Design review of a nanobody against an OmpA-like domain

The target is an OmpA-like domain-containing protein from the Bacteroidota/Chlorobiota group: MRFIKNVRIAKGGVKYYDRVMQDGKIIANGIRFDVGKTTLKPESMGPINKIYKLMNKKPDLKFSVEGHTDSDGNDAANQTLSEGRAKVVMDKLVEMGISKDRLNSKGWGESKPIAGNDTPEGKANNRRVEFVLVK

The starting nanobody is: QVQLQESGGGLVQAGGSLRLSCAASGRTLSDYDAAWFRQTPGKEREFVAAIVNVTGRALYADSVKGRLTISRGNAKNTVSLQMNVLKPDDTAVYYCAAIAGSDDGNLLYWGQGTQVTVSS

Co-folded model of the target and the binder:
């Protein structure tokens, strides 16, 4: 079957929806925190706004907000940092108006790498927040 | 820069109790996750307990669950480790740590250590 005319105007949230349907999650590398704090840096609002818009467009979506670190440093410290950062991101979405029953938070520390921890690039890829679909 | 000072160590009989305290200065401890580690001669520091600043959740090493309790007193800028039913294997230097996150990883700021000795 061929489409004679295919019009697609929407940006942003639709792209994230495709990732959710394909992968069951959205990976956000752009969520940043002030050094030594759990305060979100302003540039983090880009990815967070995209999740917010998606959740408003698709009211049935629920996410686990999941924090991850690279393997540098102490693994228990990485566990605590990942838990706190995930909670702060979740709390920001709730503050923006997302119902708290559509969100939870979890930290994985360094235990679930998606890239090697032996290069700066791999470590940067592992330092991330995931929005994992809850069924 | 947060600076940490432990207190409360000493000699105790097996089955006894101690309460360790860690006082922070320079910055408030409420900006950090906090932890206790311990070290015996010839071994690396081992994780004992941590408390997540934002959630208040406590984490424990399996070897100490049910016997040790981490807590924080934000009004006094302190974190404590209540140590009950102590065993000779708990003998170590205990270190307080403040855990800071950064874009590139984590940083631990260490105290000086306090000796705990559990006699059989």
């Amino acid at each position: 079957m061929r489409f004679i005319k295919n019009v697609r105007i929407a940006k942003g949230g639709v792209k994230y929806y495709d990732r959710v349907m394909q992968d069951g999650k959205i990976i956000a590398n752009g969520i940043r925190f002030d050094v030594g704090k759990t305060t979100l840096k302003p540039e983090s609002m880009g990815p967070i706004n995209k999740i917010y818009k998606l959740m408003n467009k698709k009211p049935d979506l629920k996410f686990s907000v999941e924090g991850h670190t690279d393997s540098d440093g102490n693994d228990a410290a990485n566990q605590t940092l990942s838990e706190g950062r995930a909670k702060v991101v979740m709390d920001k979405l709730v503050e923006m108006g997302i119902s708290k029953d559509r969100l939870n938070s979890k930290g994985w520390g360094e235990s679930k790498p998606i890239a090697g921890n032996d290069t700066p690039e791999g470590k940067a890829n592992n330092r991330r927040v995931e929005f994992v679909l809850v069924k | 820069q947060v600076q940490l000072q432990e207190s409360g160590g000493g000699l105790v009989q097996a089955g006894g109790s101690l309460r360790l305290s860690c006082a922070a200065s320079g910055r408030t401890l409420s900006d950090y996750d906090a932890a206790w580690f311990r070290q015996t001669p010839g071994k690396e520091r081992e994780f004992v307990a941590a408390i997540v600043n934002v959630t208040g959740r406590a984490l424990y090493a399996d070897s100490v669950k049910g016997r040790l309790t981490i807590s924080r007193g934000n009004a006094k800028n302190t974190v404590s480790l209540q140590m009950n039913v102590l065993k000779p294997d708990d003998t170590a230097v205990y270190y307080c740590a403040a855990i800071a996150g950064s874009d590139d990883g984590n940083l631990l700021y260490w105290g000086q250590g306090t000796q705990v000795t559990v006699s059989s």

The site is mainly a helical face of the target, from Ala76 to Asp91, bordered by loops around Gly36 and Asn74. The nanobody meets it with all three CDRs and with framework residues Phe37 and Phe47. Numbering is sequential along each chain, not by an antibody scheme. Every structure and effect on binding here is computed, not measured.

The first design makes the changes D33S and T55D. In CDR1, Asp33 hydrogen-bonds to and rests against the target's Thr80, while Thr55 in CDR2 lies against its Lys87. Incorporating the pair is predicted to boost affinity, and this design becomes the current lead. Ser33 only grazes Thr80, which trades contact with the binder's Val52 for Ala50 and Ile99, and the binder's Arg57 gains a hydrogen bond to the backbone of target Glu83. Asp55 stays against Lys87. A smaller residue at 33 may let the helix settle closer, and an acid should suit the lysine, but neither change is tested alone.

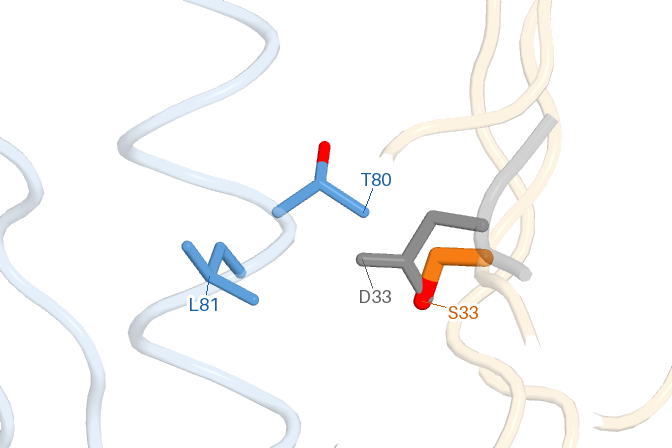
D33S beside target Thr80 and Leu81, with the old side chain gray, the new one orange and target residues blue. Throughout, dashed lines are the polar contacts of just the one model drawn; only those that persist from model to model count as bonds in the text.

Next come I99Y and D104H in CDR3. Ile99 sits against the target's Ala77 and Thr80, and Asp104 brushes its Asp70 and Asp72. Predicted binding worsens sharply. No reliable pose emerges, so new contacts cannot be read. A tyrosine ring may be too large for the space against the helix, though His104 could contribute.

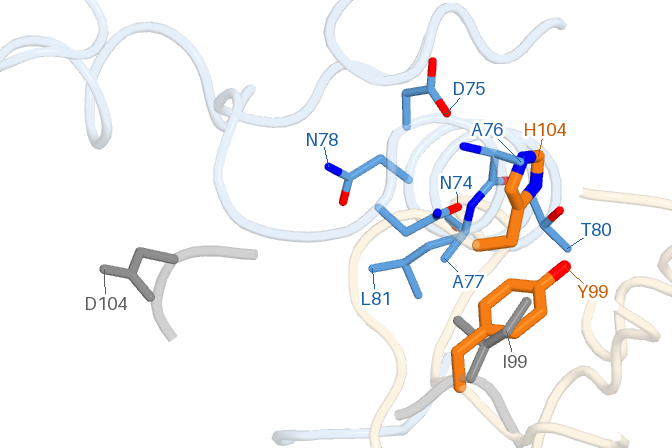
I99Y and D104H, overlaid on the earlier pose, with target residues Asn74 to Asn78, Thr80 and Leu81.

D55V and D103S alter the binder's contact with target Lys87 and a backbone hydrogen bond from Asp103 to target Arg127. The way I see it, the pair is a large predicted loss for binding. The complex has no dependable placement. Both changes remove an acid near a basic target residue, but their shares cannot be separated.

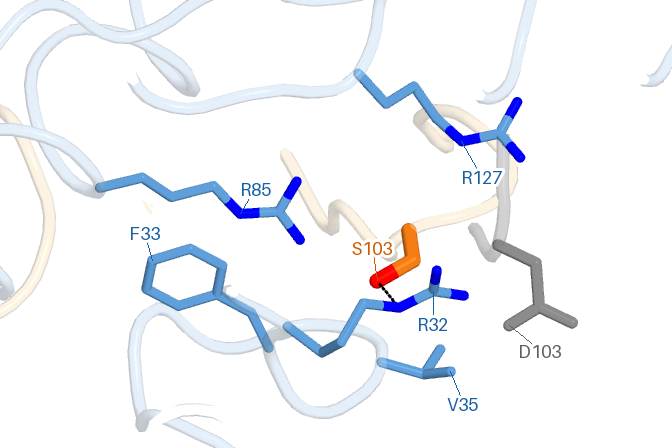
D103S with target Arg32, Phe33, Val35, Arg85 and Arg127.

Another design pairs S33Y with G105M. Ser33 grazes the target's Thr80, and Gly105 lies lightly against its Asp70, Asp72, Asn78 and Leu81. Incorporating these changes is expected to reduce affinity greatly. The nanobody finds no convincing pose. Both put bulk where a very small residue sat near the target, so crowding is plausible.

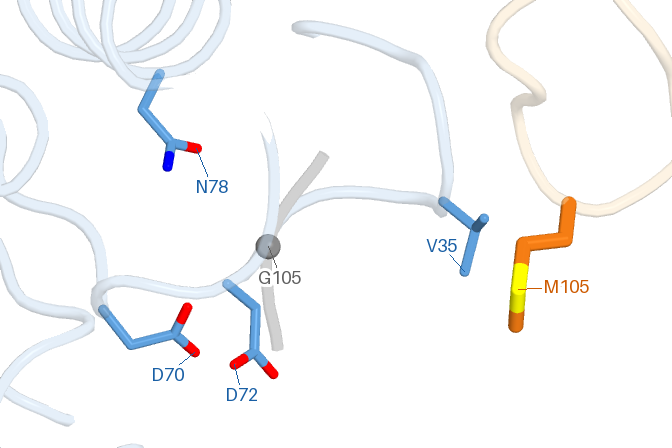
G105M, overlaid on the earlier pose, with target Val35, Asp70, Asp72 and Asn78.

Y32W and D104G replace residues with only faint contacts, Tyr32 to the target's Gly36 and Asp104 to its Asp70 and Asp72. Modelled binding holds about level, and the current lead stays. Trp32 now also skims Lys37, and Gly104 skims Arg127. Both positions seem peripheral enough to accept these substitutions.

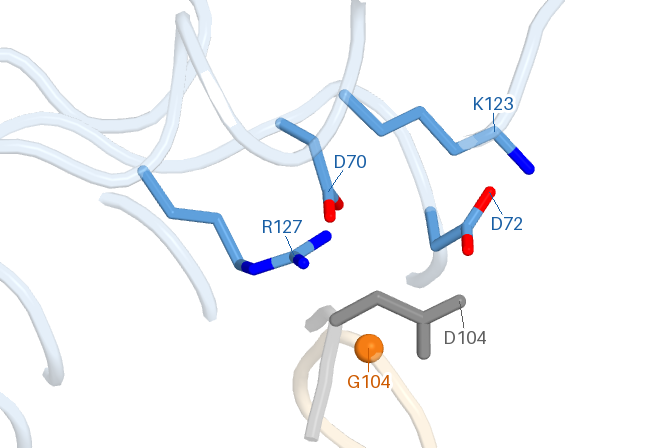
D104G with target Asp70, Asp72, Lys123 and Arg127.

S33A comes with L108P. Ser33 is at the edge of target Thr80, and Leu108 in CDR3 covers target Asn74 and Ala77. To my eye, this is a heavy loss for predicted binding. No trustworthy pose remains. Proline shortens the hydrophobic contact and restricts the backbone, which makes it a likely suspect, though the missing serine hydroxyl may matter too.

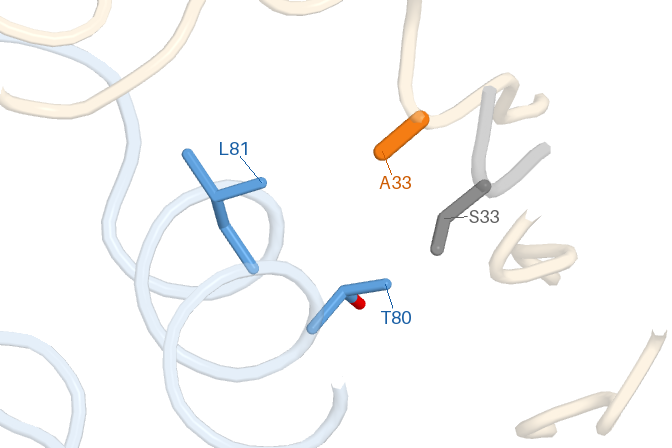
S33A with target Thr80 and Leu81.

I99F and G105T revisit the isoleucine on target Ala77 and Thr80 and the glycine near target Asn78. Incorporating them is predicted to cut affinity severely. The binding mode is left uncertain. The ring may crowd the helix, or threonine may deny CDR3 a turn that glycine allows.

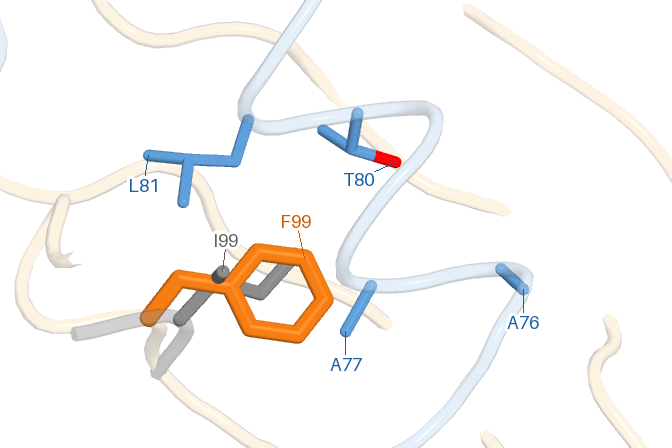
I99F, overlaid on the earlier pose, with target Ala76, Ala77, Thr80 and Leu81.

A100G and D103T both fall in CDR3, where Ala100 just reaches the target's Gly36 and Asp103 makes its backbone hydrogen bond to Arg127. Computed binding improves, and this design becomes the current lead, keeping Ser33 and Asp55. Gly100 forms a backbone hydrogen bond to target Lys37, while Thr103 has no lasting target contact. Glycine may let the main chain approach the target loop, although the gain belongs to the pair. The Arg127 bond appears dispensable, which points toward Val55 in the earlier D55V and D103S design.

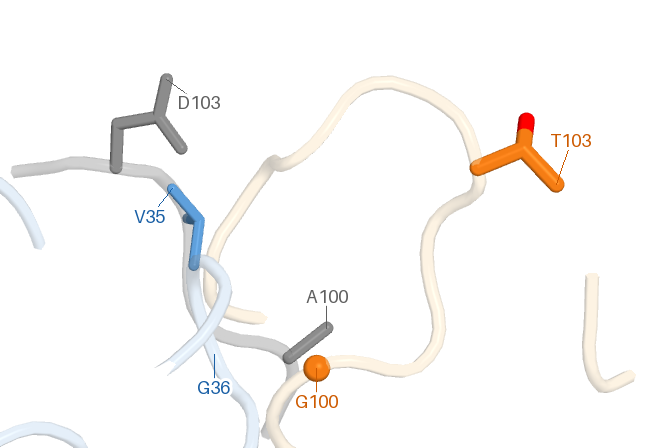
A100G and D103T with target Val35 and Gly36.

On this background, D55V and I99W change the residue against target Lys87 and the one against Ala77 and Thr80. I read the result as a major predicted loss for binding. There is no credible pose. Tryptophan probably overfills the space at 99, and valine offers the lysine no complementary charge.

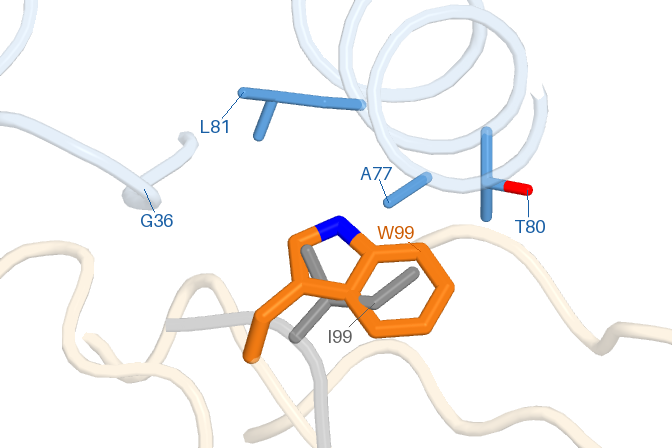
I99W, overlaid on the earlier pose, with target Gly36, Ala77, Thr80 and Leu81.

R57H and G100H replace the arginine that forms a salt bridge with target Glu83 and the glycine bonded to target Lys37. Incorporating both is expected to lower affinity steeply. His57 hardly reaches Glu83, which the binder's Leu59 now leans on, and His100 rests on Gly36 without the Lys37 bond. Histidine is shorter than arginine and mostly neutral, and it is less flexible than glycine, so either lost polar link could explain the drop.

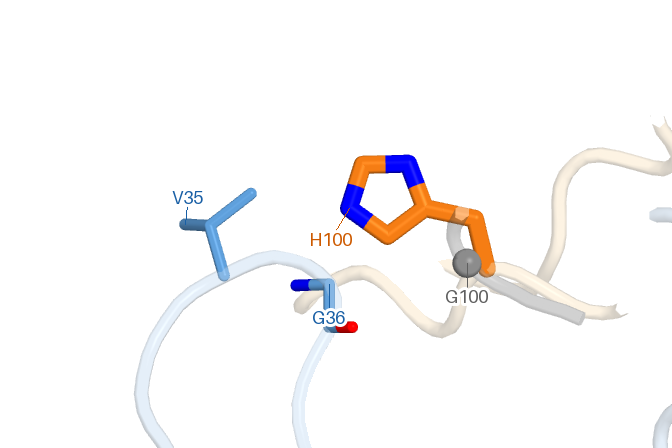
G100H with target Val35 and Gly36.

S33G and D55T act on the light contact with target Thr80 and the contact with Lys87, restoring the original threonine at 55. Binding is computed to worsen greatly. The pose shifts, with Gly33 leaving the target and Thr55 still on Lys87. The binder's Tyr32, Val52 and Leu59 pick up target Gly36, Thr80 and Gln79 respectively, but the Gly100 hydrogen bond goes, as do the contacts of Ala50 with Thr80 and Leu107 with Ala77. Ser33, Asp55 or both may help hold the nanobody in register.

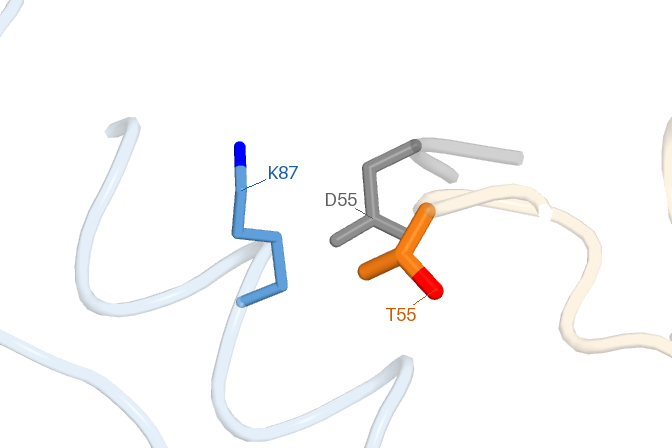
D55T with target Lys87.

V54I is paired with I99A. Val54 nestles among the target's Thr38, Gly84, Lys87 and Val88, and Ile99 lies on its Ala77 and Thr80. As I see it, this is a large loss in modelled binding. No well-defined pose results. Isoleucine may overfill a snug hollow at 54, while alanine probably leaves a gap at 99.

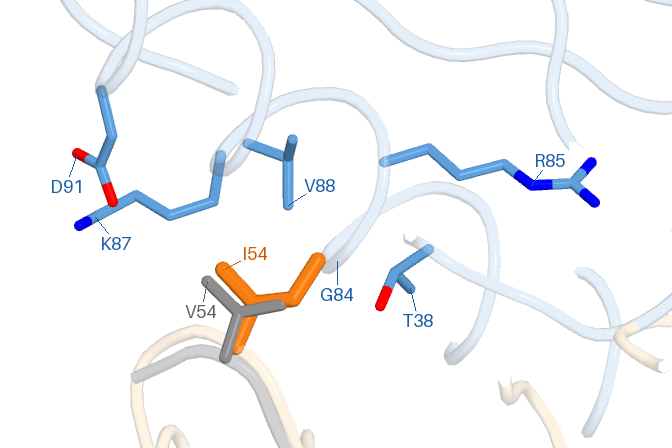
V54I, overlaid on the earlier pose, with target Thr38, Gly84, Arg85, Lys87, Val88 and Asp91.

Y32N and D55R replace a tyrosine that now brushes target Lys37 and the aspartate on Lys87. Incorporating the two is predicted to weaken affinity drastically. The docking is unreliable. Arginine would put a positive charge beside the lysine, and asparagine gives up a ring that may support CDR1.

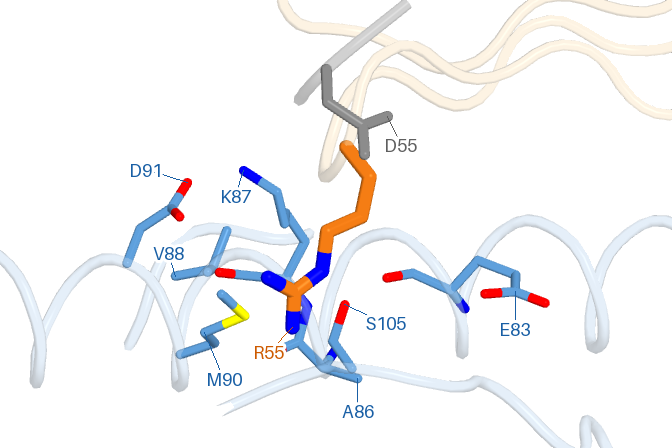
D55R, overlaid on the earlier pose, with target Glu83, Ala86, Lys87, Val88, Met90, Asp91 and Ser105.

D55V and G105T combine changes at the contact with target Lys87 and at a glycine that now grazes target Val35. Expected binding falls a long way. The nanobody again has no secure placement. Each change has also appeared in poor designs with other partners, so both are suspect, through lost charge at 55 or lost flexibility at 105.

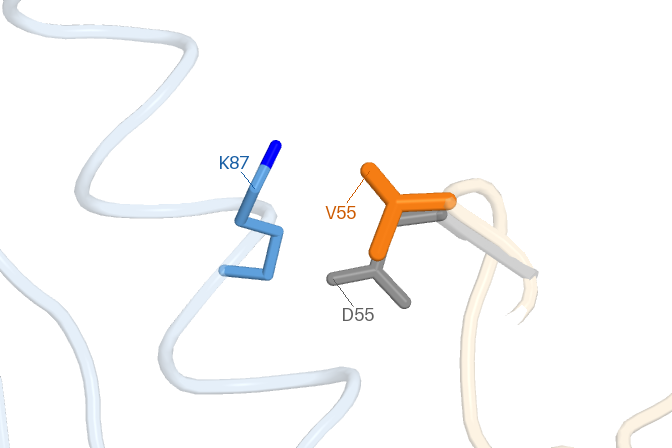
D55V with target Lys87.

Y32M and I99L alter the faint contact with target Lys37 and the packing on Ala77 and Thr80. In my reading, they are a steep predicted loss for binding. No firm pose is found, and the contacts do not explain why such mild changes cost so much. Isoleucine's branching may matter, or position 32 may need an aromatic ring.

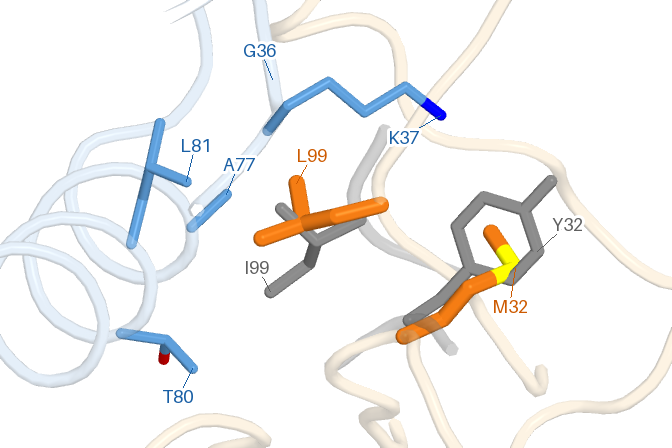
I99L and Y32M, overlaid on the earlier pose, with target Gly36, Lys37, Ala77, Thr80 and Leu81.

The best design overall carries D33S, T55D, A100G and D103T, and is predicted to bind far better than the start, with a confidently modelled interface: QVQLQESGGGLVQAGGSLRLSCAASGRTLSDYSAAWFRQTPGKEREFVAAIVNVDGRALYADSVKGRLTISRGNAKNTVSLQMNVLKPDDTAVYYCAAIGGSTDGNLLYWGQGTQVTVSS

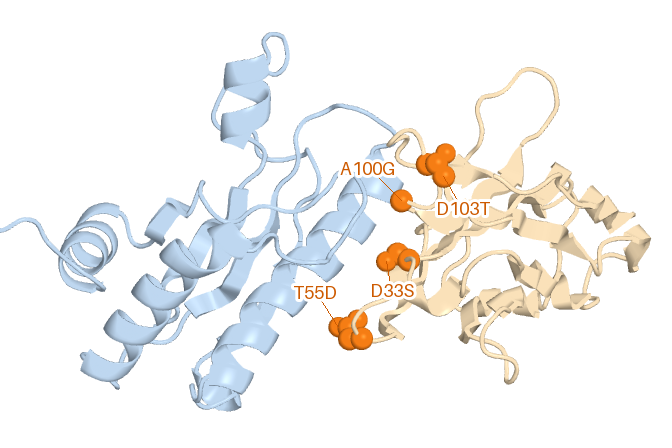
The whole final complex, with the target pale blue, the binder pale orange and side chains that differ from the start as orange spheres.

The predictions favor compact hydrophobic residues along the target helix: Ile99 on Ala77 and Thr80, Ala50 and Leu59 on Thr80, and Val54 in the hollow by Gly84 and Val88. The binder's Phe37, Phe47, Leu107 and Leu108 cover the stretch from target Gly73 to Ala77. The favored polar partners are Arg57 for target Glu83, an acid at 55 beside Lys87, Asn53 for Thr38, and a glycine at 100 whose backbone reaches Lys37. Serine suits 33, glycine suits 105 and an aromatic ring suits 32, while 103 and 104 can do without their acids.

The predictions argue against replacing Ile99 with anything larger, smaller or differently branched, and against valine or arginine at 55, histidine at 57 or 100, bulk at 33, 54 or 105, and proline at 108. Because the changes all came in pairs, these warnings are strongest where they recur, at 55 and 99.